Client: The target is a bacterial protein containing a peptidase S24/S26A/S26B/S26C domain. Where does my minibinder sit on it?

Target sequence: MLDSALYRGQHLFALRVQGNSMRGAGILDGDLAICTPRQYAQNGEIVVALIHGEEATVKRFFSHSDHVELRPENPDYAVMRYGFDEVLVQGRVVGIQRVMETG

Starting binder: SKFAKKLVETVAQLAKTAQKIHKEKDIDISKEDLDDALDFMQKRAKYFASTKSKKVQKTLAKRISNLAAFLKEVFEGQENLDEPLNFLISLS

Computed backbone of the complex, before any changes:
């Protein structure tokens, strides 16, 4: 359960993180990413984006003059380029929730 | 095209007017969020004007229209924004 005091008055949604592409940003497989809904983003923000209307992903967002890059925080994963029409920004990641099993 | 030029000009005028109003009045959005939303719209409008694809244009118009609707809610009661916002909302 999220502590509402930490997320003061915001309409939030959550997504379960799958995989390790954001490990360098401290976002791990199995984390619950806490997001504020937004359809815009600034360069360098960590976003939830829907690709081709089908696949949600968590990545750093970079907009260029004629395309978008979605950049992992993990050198084992590739930067992906998309047309402005191929990516729908759904929200900004503002926190994570993680079960601590080892202390 | 003449419509694409109007789209780009309308978004540019919206940005200028919205930023001015934000400085002068207590609008419930941070300067940073406003600037981000406006930049997003401007880039999509410019790309709309540069692409030949009607499919891409339709998608970009939807993105711009959705952000215009968001800004209309944020700037509720600001008459100076009604004309450009209503035009942009009608794109979808």
């Amino acid at each position: 359960m999220l502590d509402s005091a930490l997320y003061r008055g915001q309409h939030l949604f959550a997504l379960r993180v799958q995989g390790n592409s954001m490990r360098g940003a401290g976002i791990l497989d199995g984390d619950l990413a806490i997001c504020t809904p937004r359809q815009y983003a600034q360069n360098g923000e960590i976003v939830v984006a829907l690709i081709h209307g089908e696949e949600a992903t968590v990545k750093r967002f970079f907009s260029h003059s004629d395309h978008v890059e979605l950049r992992p925080e993990n050198p084992d994963y590739a930067v992906m380029r998309y047309g402005f029409d191929e990516v729908l920004v759904q929200g900004r990641v503002v926190g994570i929730q993680r079960v601590m099993e080892t202390g | 095209s003449k419509f694409a030029k109007k789209l780009v000009e309308t978004v540019a005028q919206l940005a200028k007017t919205a930023q001015k109003i934000h400085k002068e009045k207590d609008i419930d959005i941070s300067k940073e969020d406003l600037d981000d939303a406006l930049d997003f719209m401007q880039k999509r409008a410019k790309y709309f004007a540069s692409t030949k694809s009607k499919k891409v244009q339709k998608t970009l118009a939807k993105r711009i229209s959705n952000l215009a609707a968001f800004l209309k809610e944020v700037f509720e009661g600001q008459e100076n924004l009604d004309e450009p916002l209503n035009f942009l909302i009608s794109l979808s």

Consultant: Its second and third helices lie against a patch of loops and strands that includes target Tyr40 and Phe84. None of these binders has been made or assayed, so every structure and outcome is a prediction.

Client: Take D33E. In helix 2, binder Asp33 forms a salt bridge with target Arg38.

Consultant: The mutant ranks about the same, so the start remains the running best. Glu33 only grazes target Arg38 and Tyr40, suggesting that the exact bridge is dispensable.

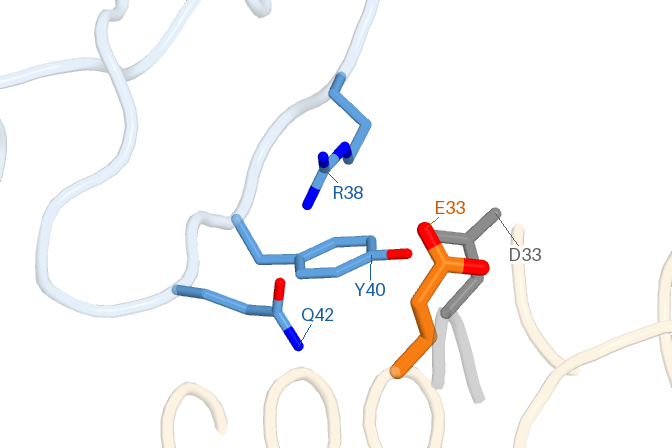
D33E beside target Arg38, Tyr40 and Gln42, with the old side chain gray, the new one orange and target residues blue. These views use one predicted model apiece and draw its polar contacts as dashes; the description keeps to bonds found in a majority of the models.

Client: And F40V? Binder Phe40, in the same helix, rests against target Gln39, Tyr40, Phe61 and Val89.

Consultant: No real change is expected. Val40 just brushes target Gln39 and Tyr40, and binder Arg44 loses target Phe84. The contacts don't explain why this costs so little.

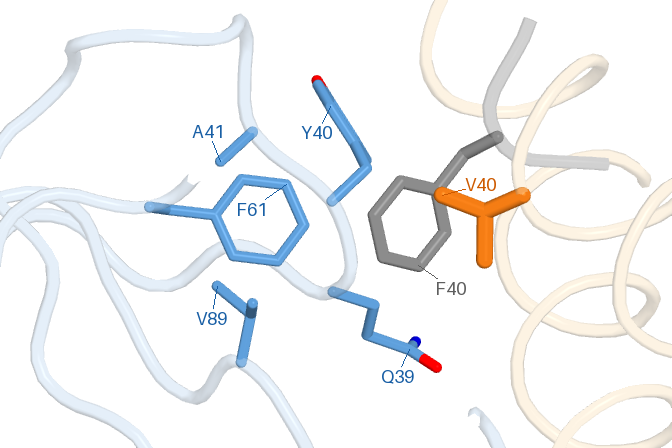
F40V with target Gln39, Tyr40, Ala41, Phe61 and Val89.

Client: What about D33Y, again replacing the partner of target Arg38?

Consultant: It ranks far worse, and the binder cannot be placed reliably. A bulky, neutral ring may be a poor substitute for an acid beside arginine.

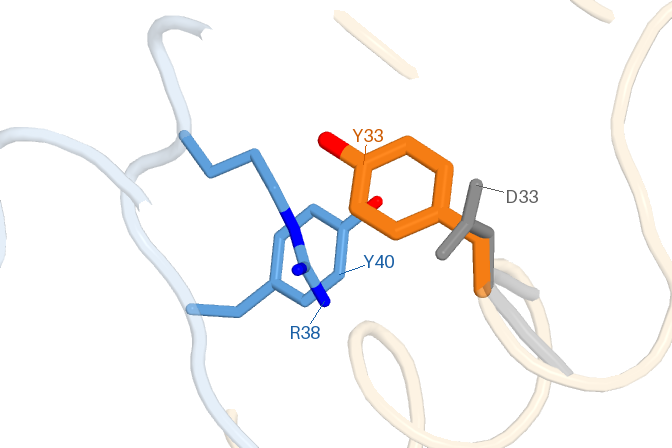
D33Y laid onto the earlier design's pose, with target Arg38 and Tyr40.

Client: How does R44N fare? Binder Arg44, in helix 2, leans on target Phe84.

Consultant: This edit is expected to hurt badly. No dependable pose emerges, but asparagine may be too short and polar to cover the ring as arginine's hydrocarbon stem can.

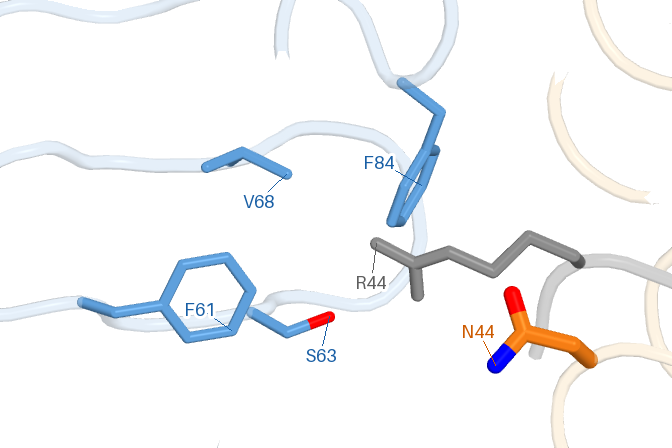
R44N with target Phe61, Ser63, Val68 and Phe84.

Client: Suppose the acid facing target Arg38 becomes proline, D33P.

Consultant: That ranks worse, with an uncertain placement. Proline removes the charge and a backbone hydrogen bond donor, and either loss could matter.

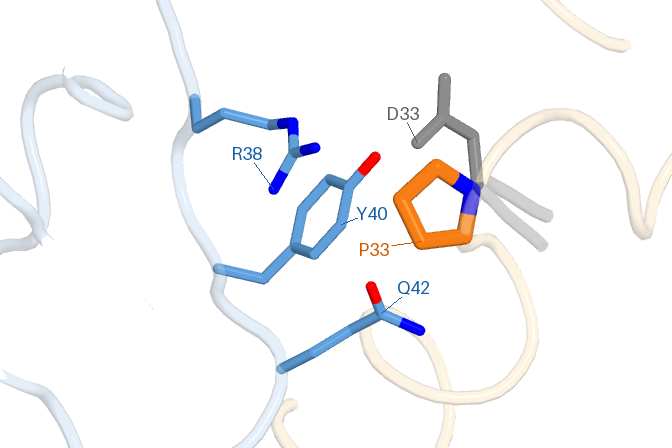
D33P with target Arg38, Tyr40 and Gln42.

Client: In helix 3, binder Arg63 touches target Leu88. What does R63Y do?

Consultant: It ranks far better and becomes the running best. Tyr63 lies against target Asp85, Val87 and Leu88 and hydrogen bonds to the Asp85 backbone, while binder Asn66 gains packing against target Gln39. A rigid ring probably suits these nonpolar strand residues better than a flexible, charged chain.

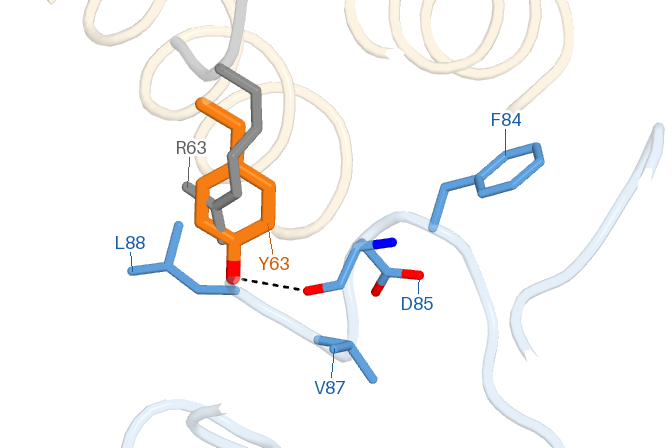
R63Y with target Phe84, Asp85, Val87 and Leu88.

Client: With Tyr63 in place, binder Phe40 rests on target Tyr40. What about F40L?

Consultant: It is expected to help greatly and is carried forward. Leu40 touches both target Tyr40 and Phe84. Binder Arg44 gains hydrogen bonds to the backbone of target Phe84 and Val87, and binder Asp36 meets target Ala41.

Leucine may fit between the rings better, letting the helix settle. There are losses too: binder Tyr47 leaves target Phe84, and binder Tyr63 gives up its hydrogen bond and its contact with target Val87.

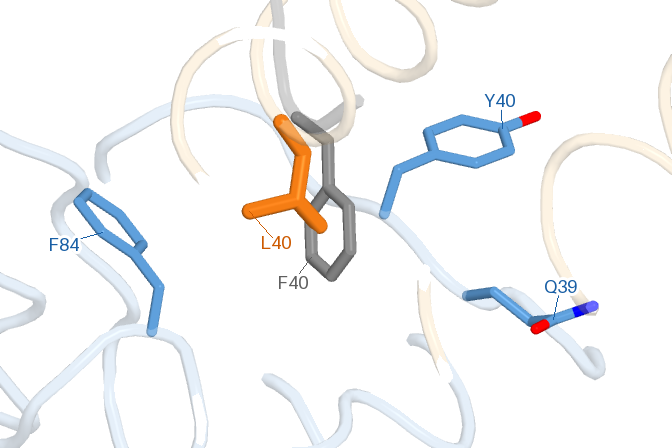
F40L with target Gln39, Tyr40 and Phe84.

Client: And D82N? Binder Asp82, in helix 4, has no consistent contact with the target.

Consultant: The ranking hardly moves, so Asp82 stays. Asn82 finds no lasting partner either, which likely explains it.

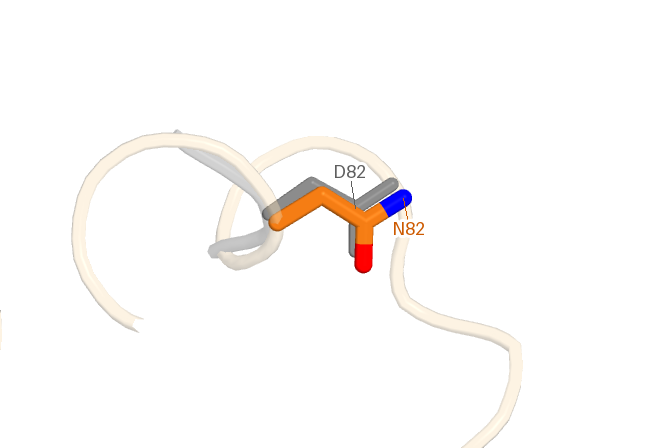
D82N, with no target residue close enough to draw.

Client: E32D shortens binder Glu32, in helix 2, which skims target Gln42.

Consultant: It ranks level with the running best and is left out. Asp32 keeps the charge and the same faint contact, so length seems unimportant here.

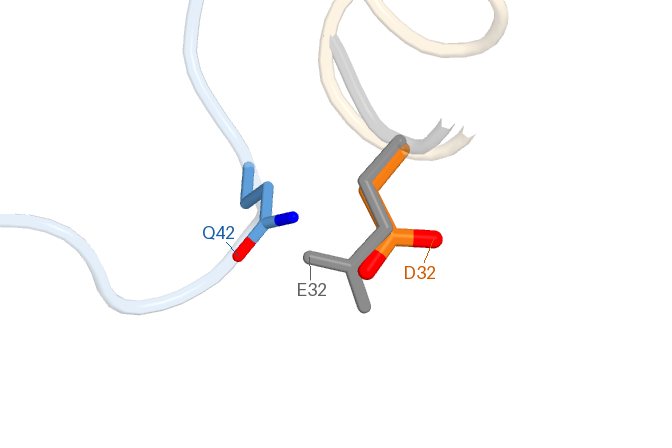
E32D with target Gln42.

Client: What happens with L67Q? Binder Leu67, in helix 3, sits against target Gln39.

Consultant: That mutant ranks far worse. Gln67 scarcely reaches target Gln39, and binder Leu40 loses target Tyr40. The leucine at 67 probably supports a nonpolar cluster that an amide disturbs.

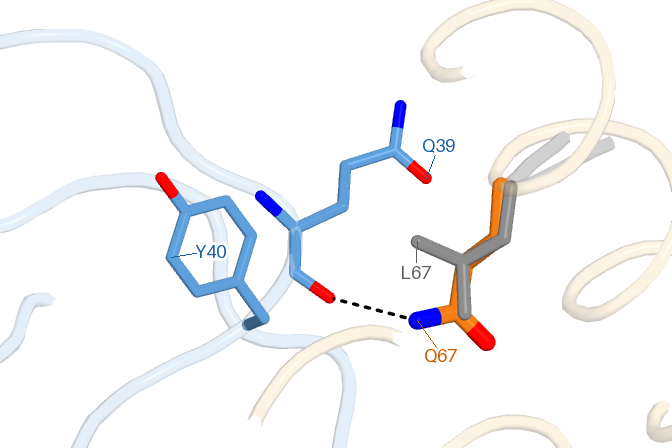
L67Q with target Gln39 and Tyr40.

Client: In the same helix, binder Leu60 covers target Phe84 and Asp85. How about L60K?

Consultant: It is expected to hurt a great deal. There is no trustworthy pose to inspect, but burying a charge against target Phe84 would plausibly be costly, even with an acid nearby.

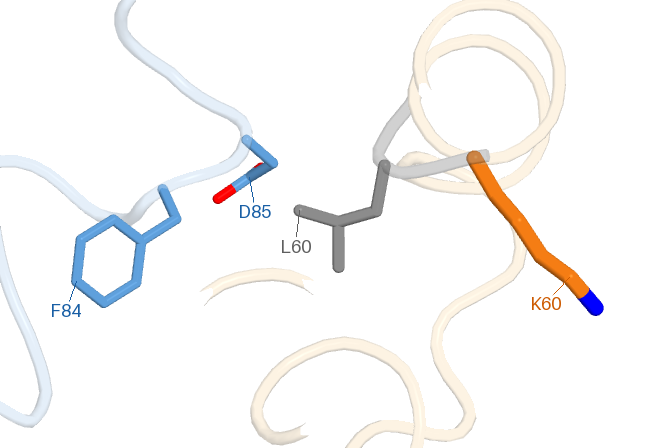
L60K laid onto the earlier design's pose, with target Phe84 and Asp85.

Client: V56L enlarges binder Val56, which meets target Asp85 from one helical turn earlier.

Consultant: It ranks far worse. Leu56 still touches target Asp85, so the contacts offer no explanation. Perhaps the larger side chain fits awkwardly.

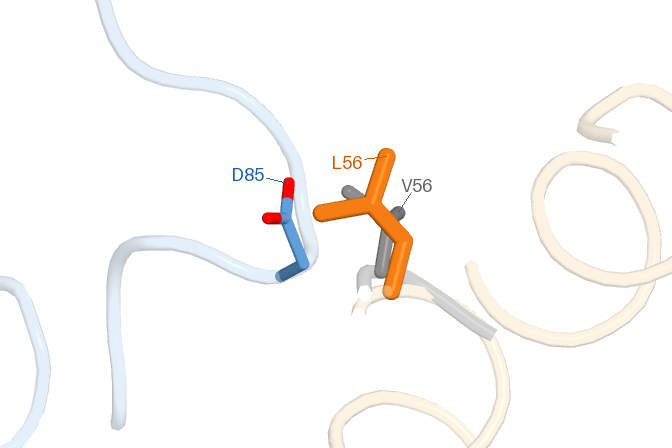
V56L with target Asp85.

Client: Back in helix 2, binder Asp36 lies against target Ala41 and Gln42. What does D36A do?

Consultant: This ranks better and joins the running best. Ala36 keeps target Gln42, while binder Asn66 gains a hydrogen bond and packing with target Gln39. Alanine favors helices and removes an acid that, in the starting design, sits near target Glu45. Either might help, although binder Asp33 now approaches that same negative charge.

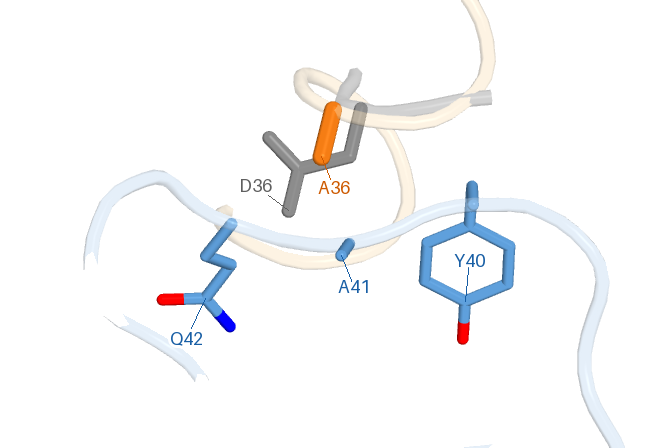
D36A with target Tyr40, Ala41 and Gln42.

Client: And R44I? Binder Arg44 now rests on target Phe84 and hydrogen bonds to the backbone of Phe84 and Val87.

Consultant: The two rank about equally, so arginine stays. Ile44 loses those bonds but still touches target Phe84, and several neighboring contacts rearrange. Given the asparagine result, albeit in another background, nonpolar contact seems to matter more here than charge.

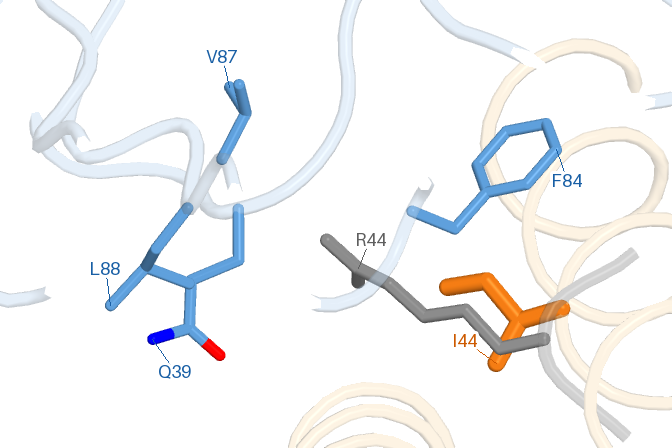
R44I with target Gln39, Phe84, Val87 and Leu88.

Client: Further along helix 2, binder Tyr47 touches target Asp85. What about Y47K?

Consultant: It is expected to make little difference and is not kept. Lys47 forms a salt bridge with target Asp85, which may merely make up for the lost ring contact.

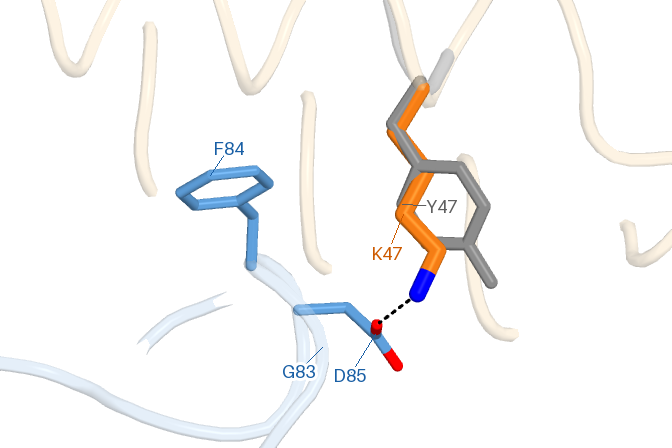
Y47K with target Gly83, Phe84 and Asp85.

Client: D28P changes binder Asp28, a loop residue without a regular partner on the target.

Consultant: The rank is essentially unchanged, and Asp28 remains. Pro28 makes no persistent contact either, and the loop apparently tolerates its rigidity.

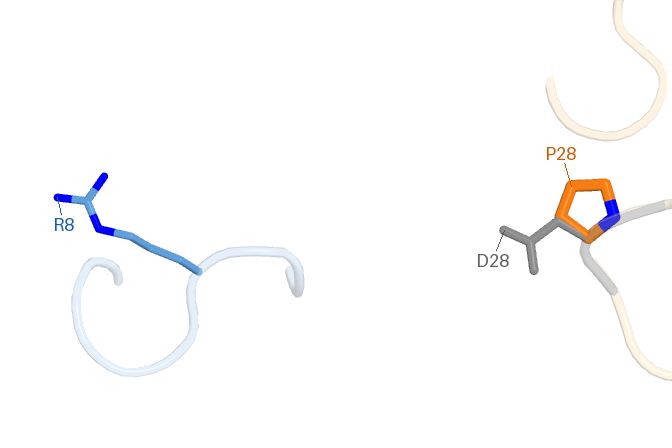
D28P with target Arg8.

Client: How does K43R fare? Binder Lys43, in helix 2, hydrogen bonds to target Ser63 and the His64 backbone, and lies against His64 and Phe84.

Consultant: It roughly ties with the running best, so lysine stays. Arg43 keeps those contacts, adds a bond to the target's Ser63 backbone and reaches Ser65. Either long, positive side chain seems adequate.

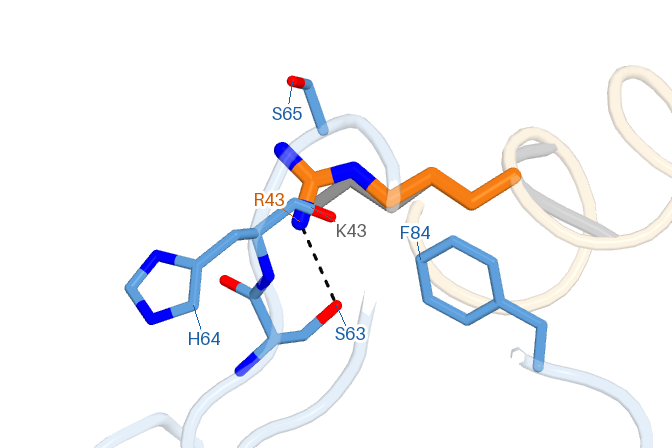
K43R with target Ser63, His64, Ser65 and Phe84.

Client: Which design is best overall?

Consultant: The one combining R63Y, F40L and D36A. It ranks far better than the start, and its interface is predicted with confidence.

Final binder: SKFAKKLVETVAQLAKTAQKIHKEKDIDISKEDLDAALDLMQKRAKYFASTKSKKVQKTLAKYISNLAAFLKEVFEGQENLDEPLNFLISLS

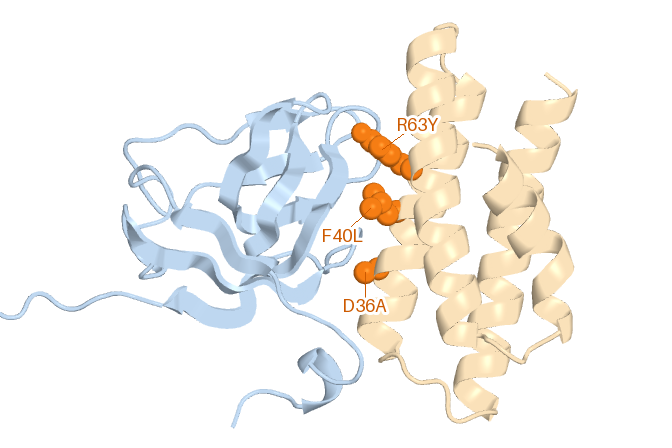
The whole final complex, with the target pale blue, the binder pale orange and the side chains changed by D36A, F40L and R63Y as orange spheres.

Client: So what does this target want from a binder?

Consultant: The predictions favor a closely fitted nonpolar center: binder Leu40 against target Tyr40 and Phe84, Leu60 against target Phe84 and Asp85, and Leu67 against target Gln39 and Tyr40. They also favor tyrosine at binder position 63, beside target Asp85 and Leu88.

Around that center, they favor a binder with an acid at 33 near target Arg38, alanine at 36, valine at 56, and enough hydrocarbon at 44 to meet target Phe84. The added polar contacts at binder positions 43 and 47 bring no clear predicted gain. The binder edits to avoid are lysine at 60, glutamine at 67, asparagine at 44, leucine at 56, and tyrosine or proline at 33.